Designing a minibinder against a SpoIIAA-like protein

The target was a SpoIIAA-like protein from Bauldia, possibly a single domain of it. Its binding site was a largely helical surface rich in aromatic side chains, with a few charged residues alongside.

Target sequence: MITEIRNLPGRVLGFSLEGTVAAEDYREVLIPTTEAALKEGHKLRLLIVAGPDFKGYAPGAMWDDTAFGFRHFFDFERVAFVCDNEAYTAAVRTVGLLMPAMVRVFAVKDTDEATAWLAE

Starting binder, 71 residues: MSEKVKKVAERFIKKLENLPANSPDTPLLFYVYFIEALNEVGPFTEEEKKEIKDVSDELFLIASEVFKRKQ

The predicted pose of the binder on its target:
């Protein structure tokens, strides 16, 4: 499940990954919300929180995530991935090495630091 | 389409030749190959960035078709 995080600084969009994340969560929550913000003329500053109850991705979910990344590659300004799981953070850090100014990984205890970095 | 954008597409399609036939991480490899192609050709003007966005869905479709043929 993906839910939108409220009460973030005005230029920051936040999403919480809860339980198993499915392709429908991208299509119904993440994509419409982010594309609506892009119509307002602003680049995306995303907070993605995968907290303790995050269980992983359902089959097919990564295809929607990747297609979204292709379409909006230049629309992202900053992405913070907040997660303690080593496998998921290692994957995101690998992508972040290719795009260091755009993607950072934070521990769950550092969520406020991630939010502050996105708001800069 | 500008020469840089044609070069990105050509490099991305070339990298797809290395796609493993049966990888569970295939969508991530598409993204990595795309980023690599962008980094090898860049930097880009704002017009070039718009052109890349305009062809990005087609490039993703090409990658998906290459994956299907390797199955």
């Amino acid at each position: 499940m993906i839910t939108e995080i409220r009460n973030l600084p005005g230029r920051v969009l936040g999403f919480s990954l809860e339980g198993t994340v499915a392709a429908e969560d991208y299509r119904e929550v993440l994509i419409p919300t982010t594309e609506a913000a892009l119509k307002e003329g602003h680049k995306l500053r995303l907070l993605i929180v995968a907290g303790p109850d995050f269980k992983g991705y359902a089959p097919g979910a990564m295809w929607d995530d990747t297609a979204f990344g292709f379409r909006h590659f230049f629309d992202f300004e900053r992405v913070a991935f907040v997660c303690d799981n080593e496998a998921y953070t290692a994957a995101v850090r690998t992508v972040g090495l290719l795009m260091p100014a755009m993607v950072r990984v934070f521990a769950v205890k550092d969520t406020d630091e991630a939010t502050a970095w996105l708001a800069e | 389409m500008s020469e840089k954008v044609k070069k990105v597409a050509e490099r991305f399609i070339k990298k797809l030749e290395n796609l493993p036939a049966n990888s569970p991480d295939t969508p991530l490899l598409f993204y990595v190959y795309f980023i690599e192609a962008l980094n090898e050709v860049g930097p880009f003007t704002e017009e070039e960035k718009k052109e890349i966005k305009d062809v990005s869905d087609e490039l993703f479709l090409i990658a998906s078709e290459v994956f299907k043929r390797k199955q």

The binder's second and third helices lay over target Trp63, Phe70, Phe73 and Phe74, while its Lys53 and Asp57 formed salt bridges with target Asp75 and Arg71, respectively. All structures and outcomes here came from computation, and no affinity was measured. Each mutant was compared with the parent sequence, meaning the best design up to that point.

1. Ser64Tyr + Phe67Tyr came out far ahead in the prediction. Both positions lay on helix 3, facing target Trp63. Ser64 had only grazed that tryptophan, whereas Tyr64 rested against it, and Tyr67 kept the contact made by phenylalanine. Binder Pro27 lost its packing against target Thr66. Fuller coverage of the indole ring plausibly explained the gain, though neither mutation was tested alone. Both were carried forward.

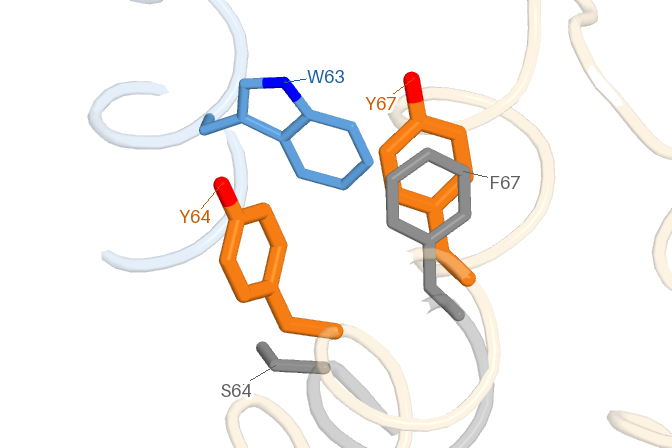
Ser64Tyr + Phe67Tyr beside target Trp63, with old side chains in gray, new ones in orange and the target in blue. Each close-up shows one of several predicted models, with close polar atoms joined by dashes; the text follows the consensus of the predictions, so the two can differ.

2. Val32Phe + Leu38Arg gave a large predicted loss. On helix 2, Val32 had touched target Leu98, and Leu38 had lain against target Phe73 and Phe74. The mutant could not be placed reliably, so its contacts were unknown. Extra bulk at 32 or a charge beside the aromatic rings could each have been responsible. The parent sequence stayed.

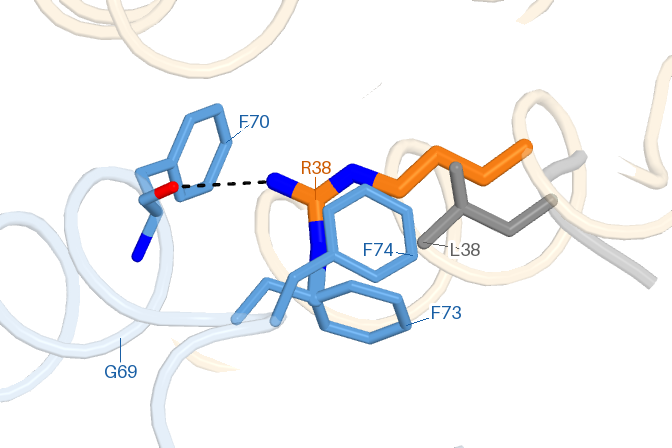
Leu38Arg near target Gly69, Phe70, Phe73 and Phe74.

3. Phe60Lys fell far behind in the prediction. From helix 3, Phe60 had spanned target Trp63, Thr66, Ala67 and Phe70, of which lysine reached only Ala67. Binder Thr26 and Pro27 also lost touch with target Trp63, as did binder Phe30 with target Phe70. New hydrogen bonds from binder Tyr31 to target Asp65 did not compensate. A slender, charged chain apparently could not replace a broad ring in this hydrophobic center, and it was rejected.

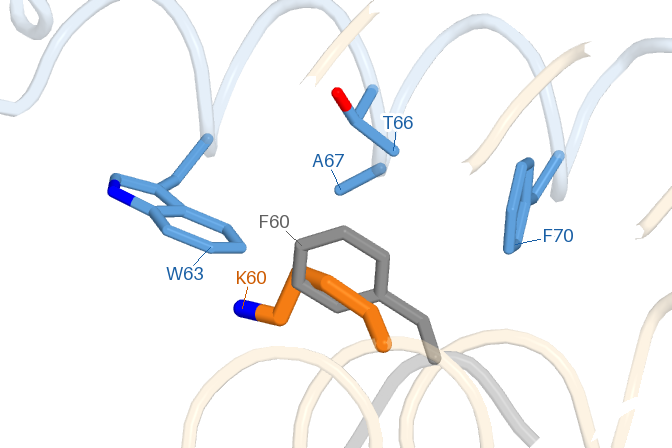
Phe60Lys among target Trp63, Thr66, Ala67 and Phe70.

4. Ser56Trp produced a large predicted loss. The serine, on helix 3, had sat against target Phe70, and with tryptophan there no trustworthy binding arrangement emerged. The space was probably too tight for such a large ring system, so an aromatic neighbor did not guarantee room for another. Serine was retained.

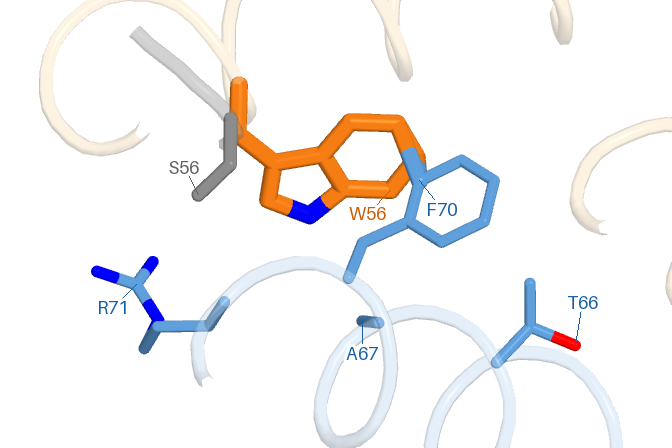
Ser56Trp with target Thr66, Ala67, Phe70 and Arg71.

5. With Lys53Tyr + Tyr67Arg, the design came out far behind in the prediction. These helix 3 mutations removed both the charge paired with target Asp75 and a ring lying against target Trp63. The mutant's position on the target was too uncertain to interpret, and this pair alone could not show which change mattered. Neither was kept.

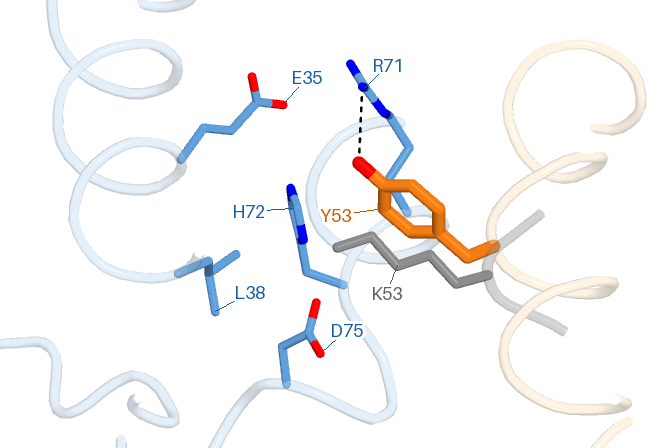
Lys53Tyr near target Arg71, His72 and Asp75.

6. Lys53His + Tyr64Val brought a large predicted loss and was set aside. His53 leaned on target Arg71 and hydrogen-bonded to its backbone, but the salt bridge to target Asp75 was gone. Val64 still reached target Trp63, while binder Phe34 lost target Phe73. Histidine, shorter and mostly uncharged, was probably a poor substitute for lysine, although the smaller side chain at 64 may also have contributed.

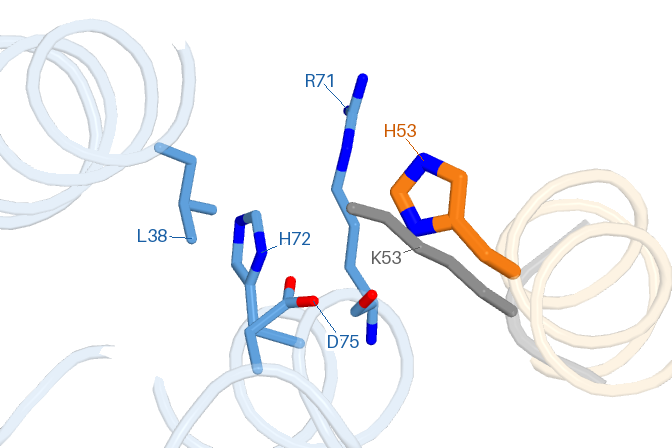
Lys53His beside target Arg71, His72 and Asp75.

7. Tyr31Phe + Ile35Ala yielded a predicted gain. On helix 2, Phe31 kept the tyrosine's contacts with target Gly69, Phe73 and Val95, though not Phe70 in this model. Ala35 still met target Phe73 and touched Val95 in place of Leu98. Removing a hydroxyl from nonpolar surroundings may have helped, as may trimming the bulk at 35, but the effects were not separated. Both entered the parent sequence.

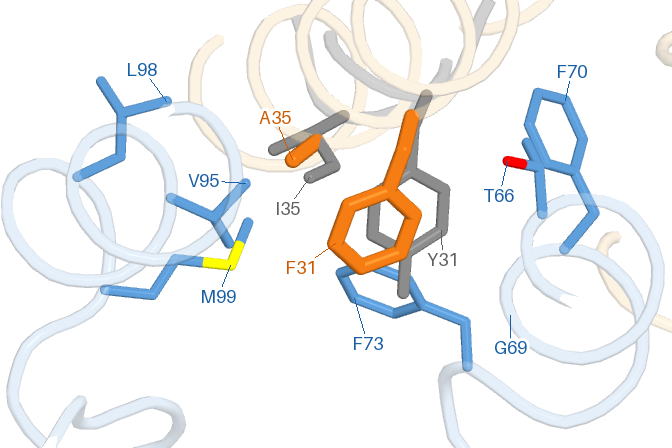
Tyr31Phe + Ile35Ala facing target Gly69, Phe70, Phe73, Val95 and Leu98.

8. Thr26Ala came out ahead in the prediction and was adopted. This helix 2 position touched target Trp63 both before and after, so the contacts did not explain the gain. They suggested only that a methyl group was enough to reach the ring, with no need for threonine's hydroxyl.

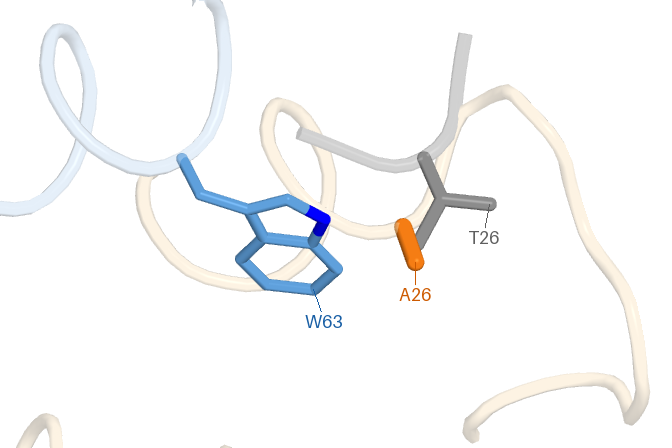
Thr26Ala next to target Trp63.

9. Lys53Tyr, this time alone, caused a large predicted loss. Tyrosine preserved the lysine's contact with target Arg71 but could not form its salt bridge to Asp75. Helix 2 contacts also changed: binder Leu28 gained target Met62 and Ala91, binder Val32 traded target Leu98 for Ala91, and binder Phe31 and Ala35 lost target Met99 and Leu98, respectively. The missing charge pair was the likeliest cause, consistent with mutants 5 and 6. Lysine stayed.

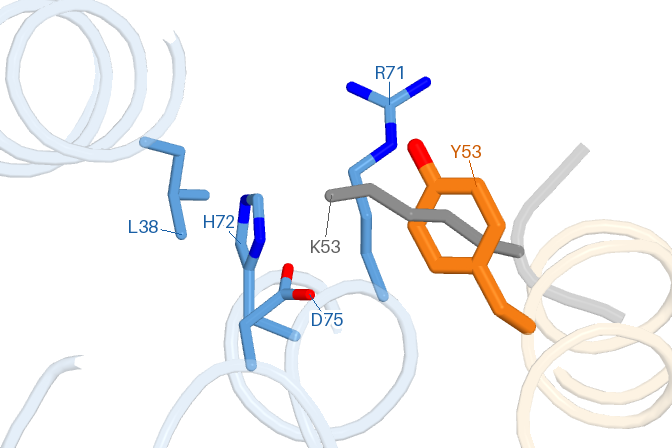
Lys53Tyr with target Arg71, His72 and Asp75.

10. Phe30Val moved the design ahead in the prediction. Valine, on helix 2, touched target Trp63 and Phe70 just as phenylalanine had, leaving no clear explanation in the contacts. One possibility was that a compact hydrophobic group fitted more easily where binder Phe60 engaged the same two rings. Val30 joined the parent sequence.

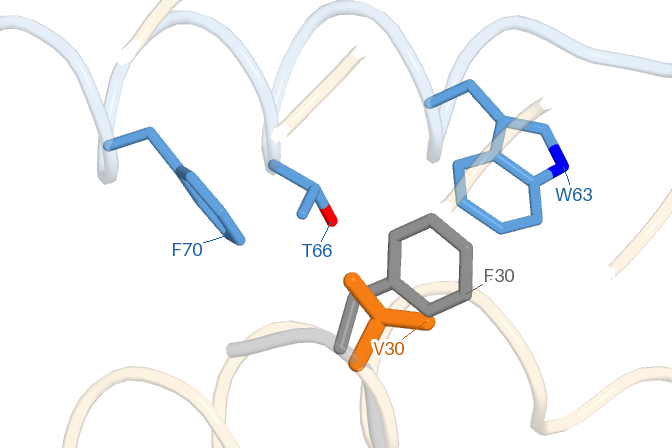
Phe30Val near target Trp63, Thr66 and Phe70.

11. Phe44Trp + Ser56Tyr resulted in a predicted loss and was dropped. Trp44, in a binder loop, maintained the contact with target Phe74, while Tyr56 reached target Arg71 as well as Phe70. Binder Glu36 picked up target Leu98, but binder Leu38 parted from target Phe74. Crowding at 56 would agree with mutant 4, although the larger ring at 44 could also have disturbed the fit.

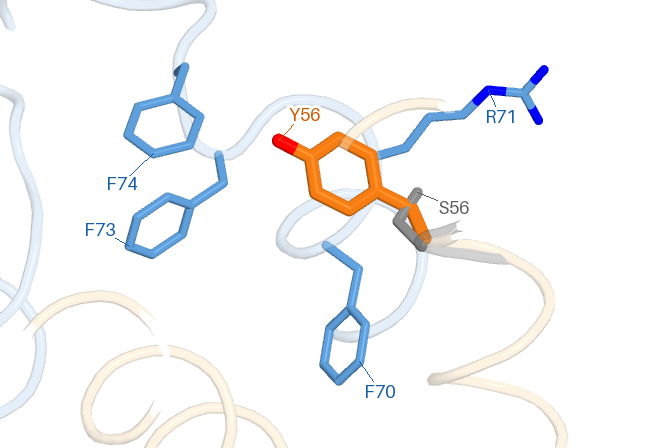
Ser56Tyr alongside target Phe70, Arg71, Phe73 and Phe74.

12. Val66Leu + Tyr67His came out about level in the prediction. On helix 3, neither valine nor leucine at 66 engaged the target consistently, and His67 took over the tyrosine's contact with target Trp63. A smaller, more polar ring thus seemed adequate there. The parent sequence was unchanged.

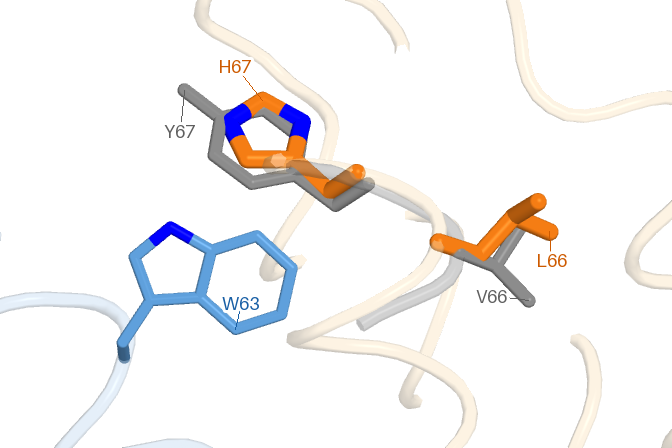
Val66Leu + Tyr67His with target Trp63.

13. Ala26Gly + Ala35Gly made little predicted difference. Without their methyl groups, position 26 only brushed target Trp63, and position 35 scarcely reached target Phe73 and Leu98, which Ala35 had contacted in the parent sequence. The backbone hydrogen bond from binder Pro27 to target Thr66 also disappeared. These contacts apparently contributed little, but with nothing gained, both alanines remained.

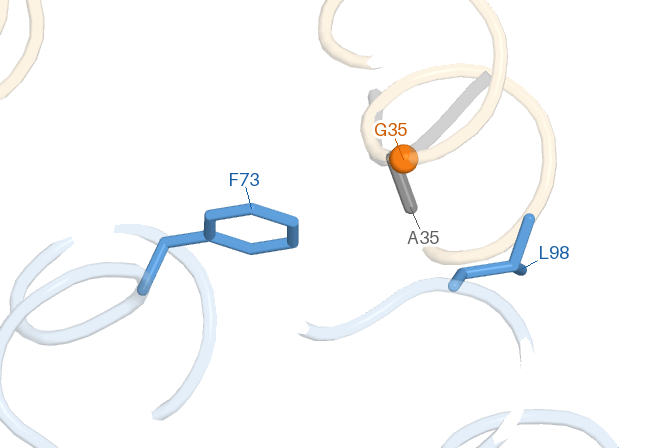
Ala35Gly opposite target Phe73 and Leu98.

14. Leu28His + Phe31Leu roughly tied with the parent sequence in the prediction. On helix 2, His28 settled against target Ala91, which leucine had only skimmed. Leu31 held target Gly69, Phe70 and Val95 but gave up Phe73 and Met99. Binder Val32 switched from target Leu98 to Val95, and binder Leu38 lost target Phe74. Gains and losses may have balanced, or position 31 may have needed hydrophobicity more than a ring. The pair was not adopted.

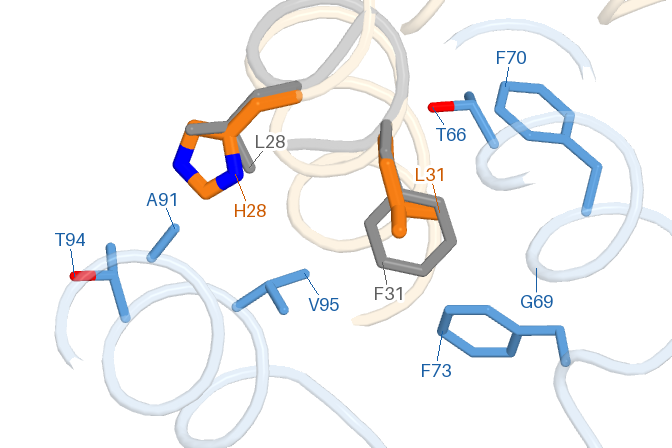
Leu28His + Phe31Leu among target Gly69, Phe70, Phe73, Ala91 and Val95.

15. Ala26Thr + Tyr67His left the prediction essentially unchanged and was not carried forward. Both positions stayed in contact with target Trp63. Histidine again seemed acceptable at 67, and restoring threonine at 26 had no evident cost in this combination, despite the gain in mutant 8.

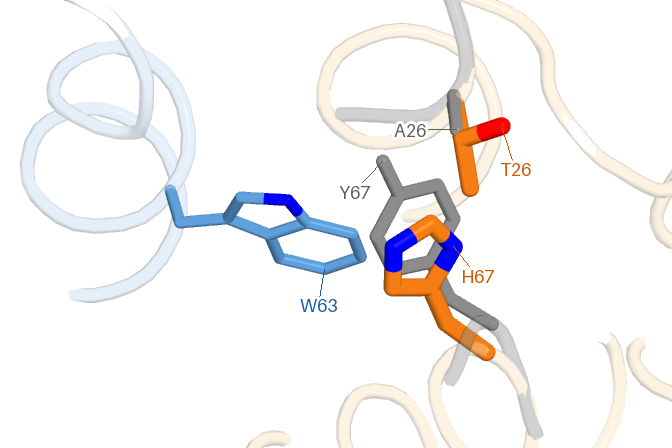
Ala26Thr + Tyr67His around target Trp63.

16. Ser2Asn + Ala26Thr also drew about level in the prediction. Position 2, in a binder loop, made no lasting target contact with either side chain, and Thr26 touched target Trp63 as alanine had. Alanine's earlier advantage may therefore have depended on its surroundings, which had since acquired Val30. The parent sequence stood.

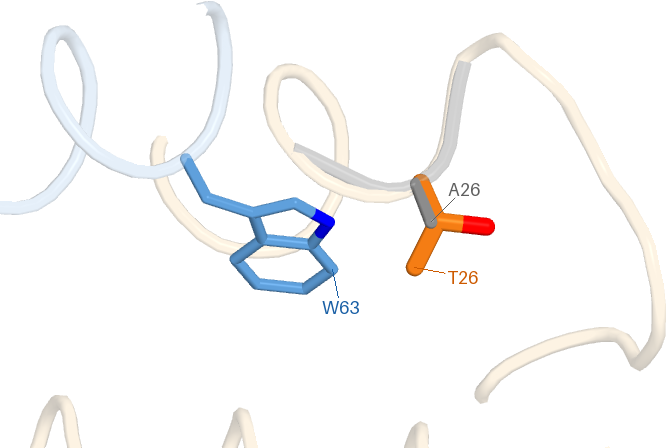
Ala26Thr beside target Trp63.

17. Ala35Asp + Phe60Trp landed far behind in the prediction. Asp35 remained against target Phe73 and Leu98. Trp60 kept the contacts with target Trp63, Thr66, Ala67 and Phe70 and added a hydrogen bond to the Trp63 backbone, so lost contacts could not explain the result. Burying a carboxylate against nonpolar groups was a plausible cost, but tryptophan's bulk could not be ruled out. Both mutations were discarded.

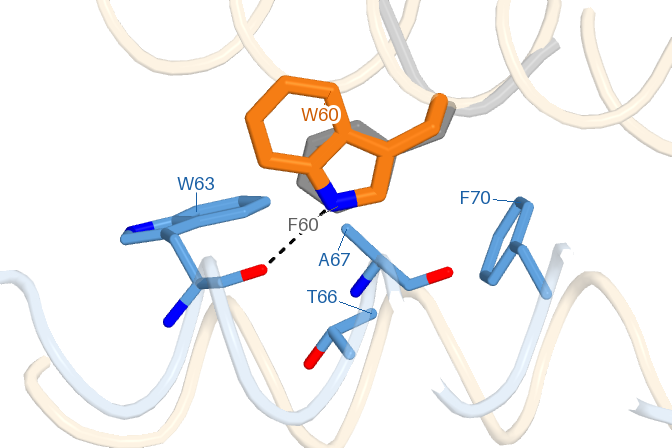
Phe60Trp among target Trp63, Thr66, Ala67 and Phe70.

The best design overall was mutant 10, carrying Thr26Ala + Phe30Val + Tyr31Phe + Ile35Ala + Ser64Tyr + Phe67Tyr. It came out far ahead of the starting binder in the prediction, and its interface was modelled with confidence.

Final binder: MSEKVKKVAERFIKKLENLPANSPDAPLLVFVYFAEALNEVGPFTEEEKKEIKDVSDELFLIAYEVYKRKQ

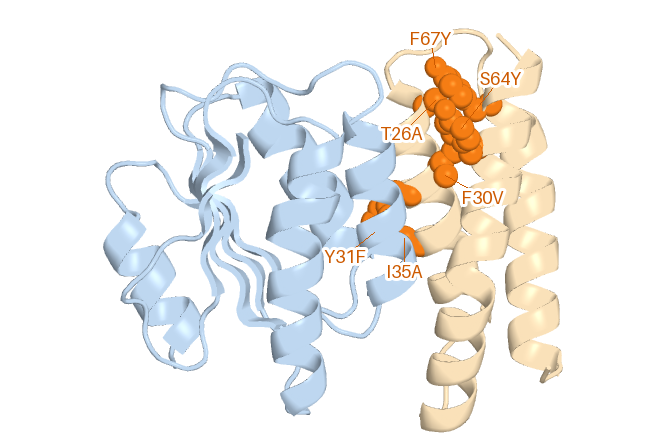
The whole final complex, with the target in pale blue, the binder in pale orange and side chains that differ from the start as orange spheres.

For this target, the predictions favored a fitted hydrophobic face with a charge pair beside it. The clearest preferences on the binder were for Phe60 across target Trp63 and Phe70, positively charged Lys53 opposite target Asp75, and a small residue at 56. Tyrosines at 64 and 67 were favored as a pair around target Trp63, with histidine tolerated at 67. Helix 2 did best with a small residue at 26, valine at 30, and a nonpolar side chain at 31 combined with a small one at 35.

The final model also had binder Phe12 and Phe34 against target Phe70, and binder Leu38, Phe44 and Ile52 around target Phe74. Binder Asp57 paired with target Arg71, and binder Asn39 hydrogen-bonded to the backbone of target Leu98. None of these positions was tested alone.

The predictions argued against removing the charge at 53, adding a bulky ring at 56 or putting lysine at 60. Charges at 35 and 38 were also suspect, though they appeared only in double mutants. Extra contacts were no guarantee of a predicted gain, and matching each side chain's size and polarity to its patch of the target appeared to matter more.